The target is a polymerase beta nucleotidyltransferase domain-containing protein from Bacillus.

Target sequence: MQKHEKELRYIQTRLLNTPFVKVAYIFGSHARKEATSSSDYDIAIETTHISVGEFQWLWFQLMEELDGTGKVDAVHLNTLSNSELKRHILREGKLFAQRI

Starting nanobody, numbered sequentially along the chain: QVQLVESGGGSVQAGGSLRLSCAASGQTSSIDLIGWFRQAPGKEREGVAALTTRDGSTYYADSVKGRFTVSLDNAKNTVYLQMNSLKPEDTALYYCAALEVLRGPFYIREYKSYWGQGTQVTVSA

Predicted starting complex, target first:
Amino acid sequence: MQKHEKELRYIQTRLLNTPFVKVAYIFGSHARKEATSSSDYDIAIETTHISVGEFQWLWFQLMEELDGTGKVDAVHLNTLSNSELKRHILREGKLFAQRI
Amino acid sequence: QVQLVESGGGSVQAGGSLRLSCAASGQTSSIDLIGWFRQAPGKEREGVAALTTRDGSTYYADSVKGRFTVSLDNAKNTVYLQMNSLKPEDTALYYCAALEVLRGPFYIREYKSYWGQGTQVTVSA
């Protein structure tokens, strides 16, 4: 857990400095197929109105700037079509970053 | 699998221009986003510019907006980075990079990234 703490703080700081980010939650991997206790982190991010491509660009930058560990997944909450997962995130997720 | 090969790097004076090319080969139809990162000595790698392959939308780092243009030639599977008004701060190793977003029942869990070998850009004062 300690080796991921710096990674999470980096992501948190980057999200707090990204104008189109509204709020982010960290949640378990309950929605992962074959998710085990070995799953790292999933971060759900709610934004203002942006395209899927703009979110993918943010995500790509975040993952590749993290020294390539790649153990954190990002979910664009605004475009998430899976209602069961979205309900799970809103019920069980923990506030990770909030801009306003 | 996807292979990316960059070319077009070199040395120019400040204010000059360069065009980088990235030839993509392999199963390129699965690529969602393709673009450019750069890394200067002693600094972290940073994203420069990218485009969405399905609709051509483009995205830029603030530091290069208005000076750099990313484009795609679908017929050649080649991505270009046109770099104008170059500054010494643009000196870096430039990498072509591609993102394939893998979608399961949950849409968001996995991705693959593909990287070229890098091409050096040096901008002298």

All structures and binding outcomes here come from computation, and none has been measured.

The first round makes four swaps in the starting binder, which serves as the reference: L33->Q in CDR1, and Y107->H, I108->V and Y111->K in CDR3. L33 rests against target Q56, W57 and F60, and Y111 against M63, while the other two contribute little contact. The variant is predicted to bind much more weakly, with no reliable pose. Putting polar groups against greasy surfaces may be costly, but no single swap can be blamed.

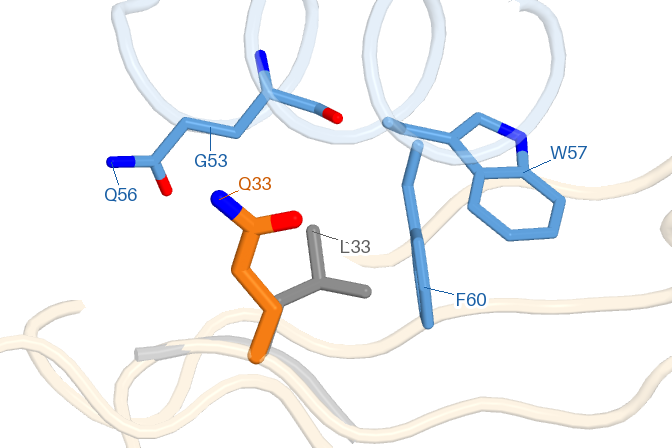
L33->Q, overlaid on the reference pose near target Q56, W57 and F60, with the old side chain gray, the new one orange and target residues blue. In every panel, a dashed line is a polar contact in that particular model; only those that persist from model to model count as bonds in the text.

F106->V shrinks a CDR3 residue that has no stable contact. Predicted binding is essentially unchanged, so the reference stays. The valine meets target T79 and forms a backbone-to-backbone hydrogen bond with H76, but the ring seems dispensable and these additions bring no clear benefit.

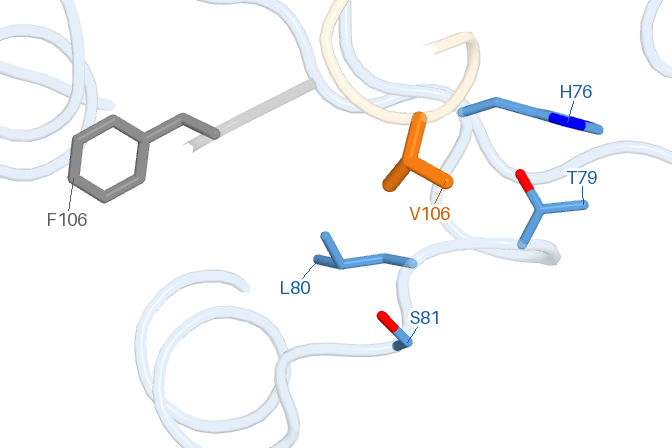
F106->V, shown in the variant's pose near target H76 and T79.

D32->Y replaces a CDR1 aspartate that only grazes target Q56. This design is predicted to bind far more weakly and has no dependable pose. So slight a contact does not explain the loss; the aspartate may instead help shape its loop.

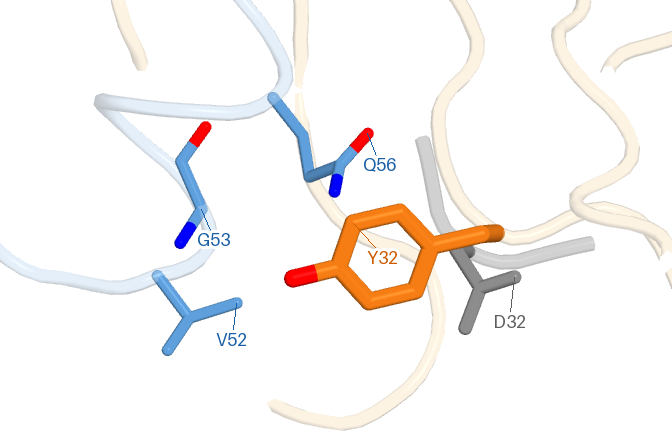
D32->Y beside target V52, G53 and Q56.

The next round combines L33->Y with the CDR3 swaps A97->W, L99->V and R109->Y. Originally, L33, A97 and L99 all touch target F60, and R109 forms a salt bridge with D42. Binding is predicted to stay about level, and the swaps are not kept.

In a shifted pose, binder Y33 hydrogen-bonds to target Q56, W97 lies against W57 and F60, V99 still meets F60, and Y109 reaches W59. Binder Y111 gains a hydrogen bond to target E64, but binder Y59 loses its bonds to S51 and E54. Gains and losses plausibly cancel.

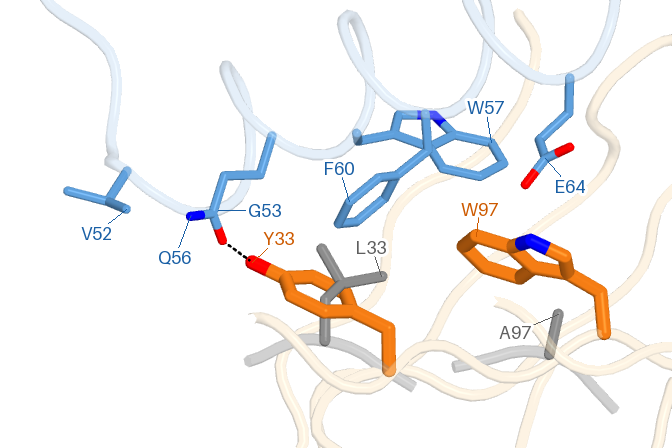
L33->Y and A97->W near target Q56, W57 and F60.

Y59->W alters a CDR2 tyrosine that lies along target G53, E54 and W57 and hydrogen-bonds to S51 and the E54 backbone. The model predicts weaker binding. The tryptophan packs against target E54, W57 and L58 but makes neither hydrogen bond, and binder S113 loses its bond to target E64. A larger ring apparently cannot make up for a well-placed hydroxyl.

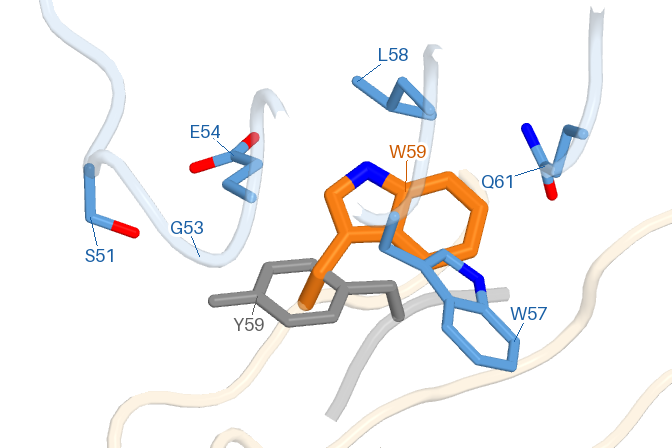
Y59->W among target S51, E54, W57 and L58.

Y107->D puts a charge at a CDR3 position with no lasting contact. Predicted binding hardly moves, and the reference stands. The aspartate just brushes target L80 and S81, and the bond from binder S113 to target E64 disappears. The tyrosine seems to contribute little.

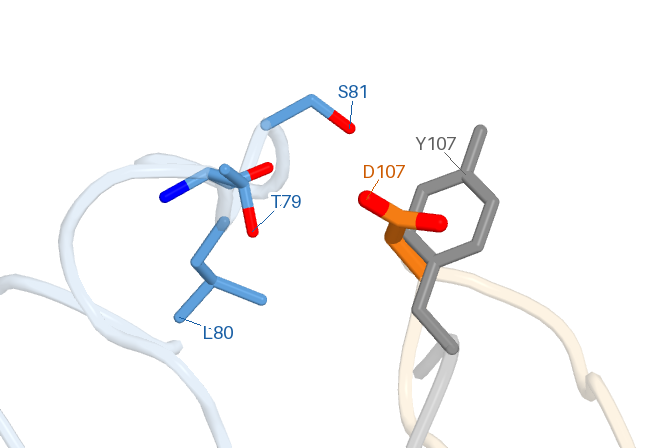
Y107->D near target T79, L80 and S81.

A50->P in CDR2 then comes with A98->D, V101->I and Y107->M in CDR3. A50 sits against target W57, A98 and V101 skim F60 and Q56 respectively, and Y107 has no firm partner. Much weaker binding is predicted, and no pose is trustworthy. Proline could distort the binder's strand, or aspartate could bury a charge, but the round cannot separate these possibilities.

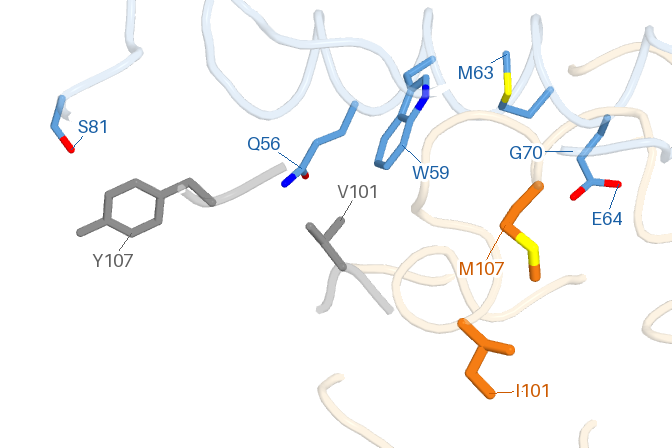
Y107->M and V101->I, overlaid on the reference pose with target Q56, W59 and S81.

Another round joins D32->N, A50->P, F106->Y and Y107->F. Of the old residues, only A50 has a substantial contact, with target W57. The combination is predicted to bind far more weakly, again without a settled pose. Since the aromatic swaps are conservative, suspicion falls on positions 32 and 50.

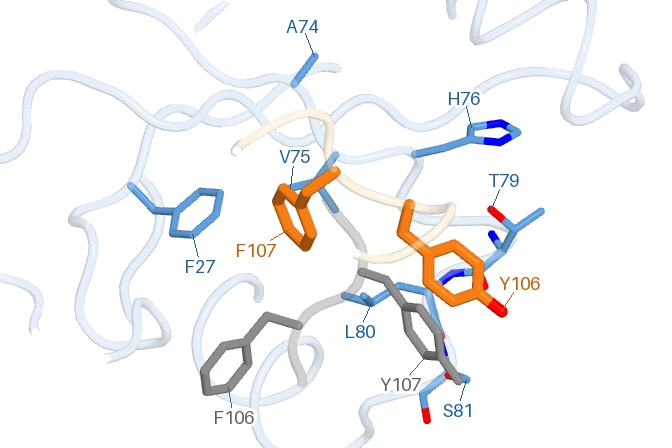
F106->Y and Y107->F, overlaid on the reference pose near target H76, T79 and L80.

D32->H changes only the aspartate at the edge of target Q56. The variant is predicted to bind more weakly. Histidine grazes Q56 just as aspartate does, so the contacts offer no explanation. Taken with the tyrosine result, this suggests that aspartate's small size or negative charge matters.

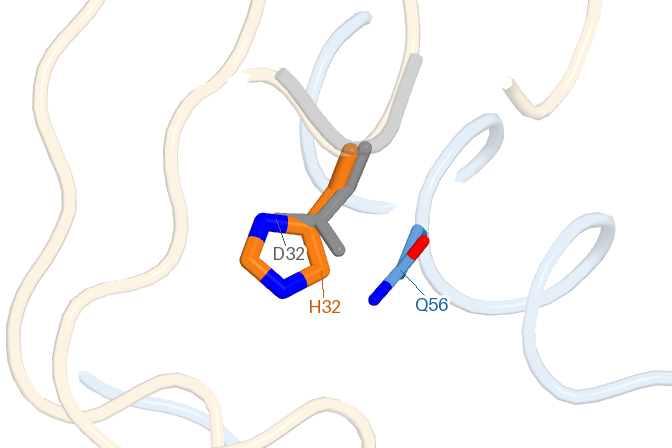
D32->H beside target Q56.

A50->F, Y59->Q, V101->W and Y107->N arrive together. Binder A50 and Y59 both rest on target W57, with Y59 also supplying its hydrogen bonds, while V101 and Y107 are peripheral. Predicted binding drops steeply, leaving no credible pose. Crowding at position 50 and removal of the tyrosine ring are both plausible causes.

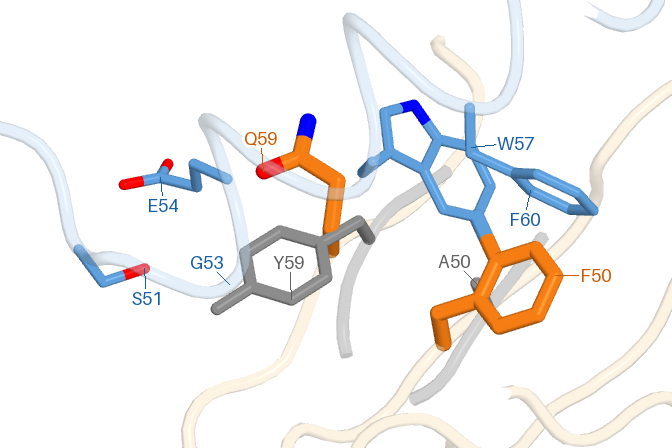
Y59->Q and A50->F near target S51, E54 and W57.

The following round tests D32->I, L99->E, I108->M and R109->W. Binder L99 contacts target F60 and R109 pairs with D42, whereas D32 and I108 touch only lightly. The design is expected to bind much more weakly, and its placement is unresolved. A carboxylate would suit the nonpolar F60 ring poorly, though losing D32 might be enough by itself.

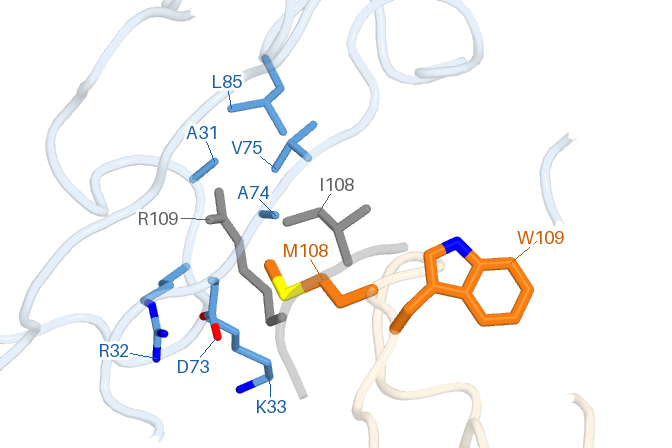
R109->W and I108->M, overlaid on the reference pose near target K33, D73 and V75.

A50->T, V101->T, Y107->R and S113->D make the binder more polar. A50 meets target W57, and S113 in CDR3 touches F60 and hydrogen-bonds to E64; the other two hardly engage. The prediction is for far weaker binding, with no convincing pose. Aspartate at 113 would face the like charge of target E64, a reasonable but unproven cause.

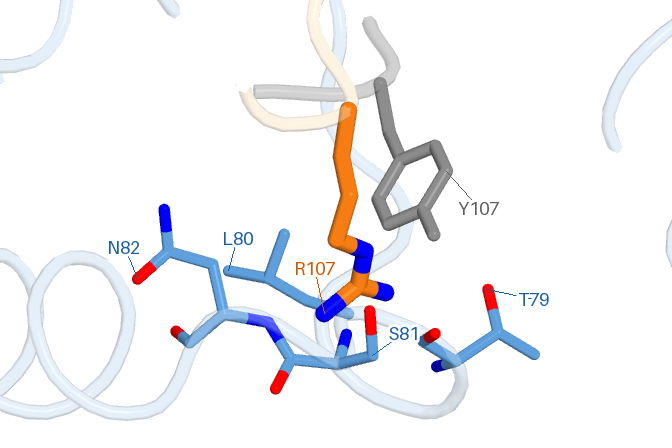
Y107->R, overlaid on the reference pose near target L80, S81 and N82.

T52->S in CDR2 accompanies Y107->G, E110->D and Y111->L in CDR3. Y111 leans on target M63, T52 skims G53, and the other two lack steady partners. This design is predicted to bind more tightly and becomes the reference, carrying all four swaps forward.

The pose shifts, and binder L111 now touches both target W59 and M63. Binder I108 gains contact with target L85, and R109 with W59. Of the other new residues, G107 and D110 merely brush the target and S52 has no stable contact. Smaller side chains may let CDR3 settle closer, although the credit belongs to the group.

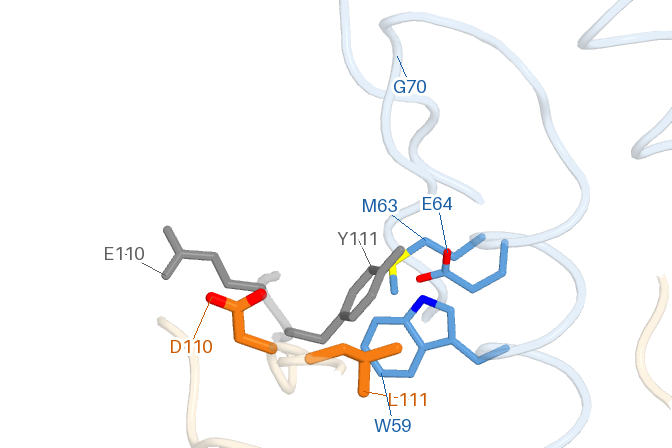
Y111->L and E110->D near target W59, M63 and E64.

L111->R replaces the leucine now lying on target W59 and M63. Binding is predicted to tighten again, and this variant takes over as the reference. Arginine keeps both contacts and adds a salt bridge with target D73. Its long stem can probably cover the hydrophobic surface while its charged tip reaches the acid beyond.

Elsewhere, binder L33, F37 and E44 pick up contacts with target F60, E65 and L66 respectively, while binder W115 leaves F60.

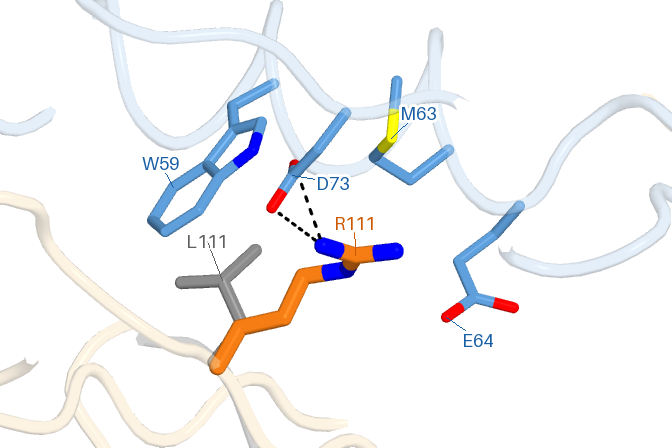
L111->R with target W59, M63 and D73.

D32->V, Y59->S, L99->I and R111->Y are tried together. Binder D32 lies at the fringe, Y59 bonds to target S51 and E54, L99 meets Q56 and F60, and R111 bridges to D73. The variant is predicted to bind much more weakly and yields no reliable pose. It gives up the tyrosine hydroxyl at 59, the salt bridge and D32 at once, and any of these could contribute.

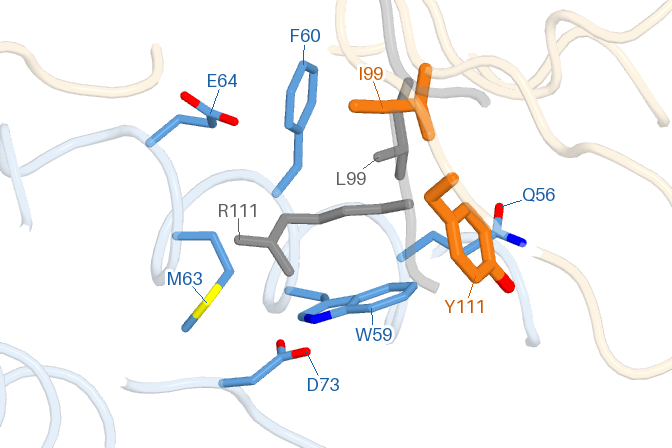
R111->Y and L99->I, overlaid on the reference pose near target W59, F60 and D73.

P105->H changes a CDR3 proline that only just reaches target E34. Predicted binding weakens sharply, so the reference is retained. Histidine finds no steady partner, and binder F37, E44 and I108 lose their contacts with target E65, L66 and L85 respectively. Such scattered losses suggest that the proline holds the loop in a useful shape.

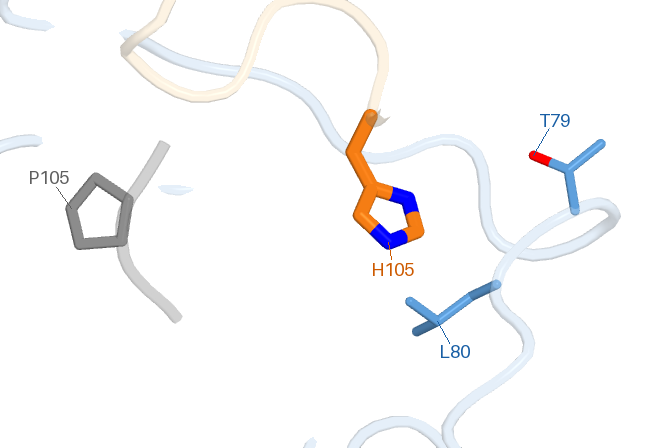
P105->H, shown in the variant's pose near target T79 and L80.

The best design overall carries T52->S, Y107->G, E110->D and Y111->R. It is predicted to bind more tightly than the starting nanobody, with moderate confidence in the modelled interface.

Final sequence: QVQLVESGGGSVQAGGSLRLSCAASGQTSSIDLIGWFRQAPGKEREGVAALSTRDGSTYYADSVKGRFTVSLDNAKNTVYLQMNSLKPEDTALYYCAALEVLRGPFGIRDRKSYWGQGTQVTVSA

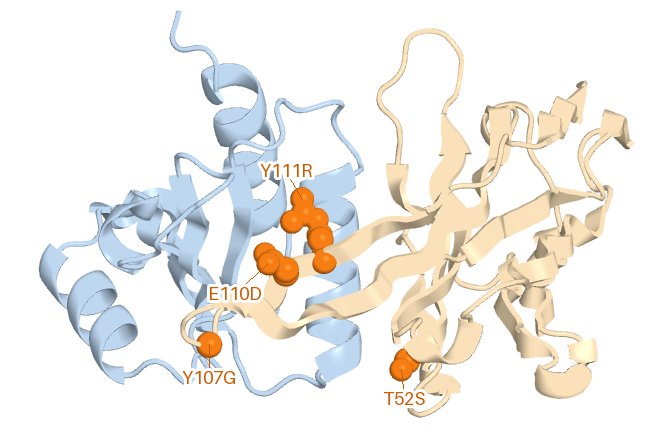
The whole final complex, with the target pale blue, the binder pale orange and the side chains that differ from the start as orange spheres.

The predictions favor a binder that covers the target's helical patch of W57, W59, F60 and M63 with nonpolar surface. Binder L33, F37, A50, A97, L99 and V101 provide much of it, while I108 reaches target V75 and L85. Adding aromatic bulk at 33 and 97, in combination with other swaps, brings no net gain.

Around that patch, the predictions favor matched polar partners. These are tyrosine at binder position 59 for target S51 and E54, binder R45 and S113 for target E64, and a long, positive arginine at 111 that crosses W59 and M63 to pair with D73. Binder D110 also sits near target D73, a possible repulsion that is never tested alone.

Binder positions 106 and 107 appear tolerant, but light contact does not make a residue expendable: the predictions favor keeping D32 and P105, and they disfavor tryptophan at 59. More tentatively, because the evidence comes from combined swaps, they argue against replacing A50 or placing acidic side chains next to target F60 and E64.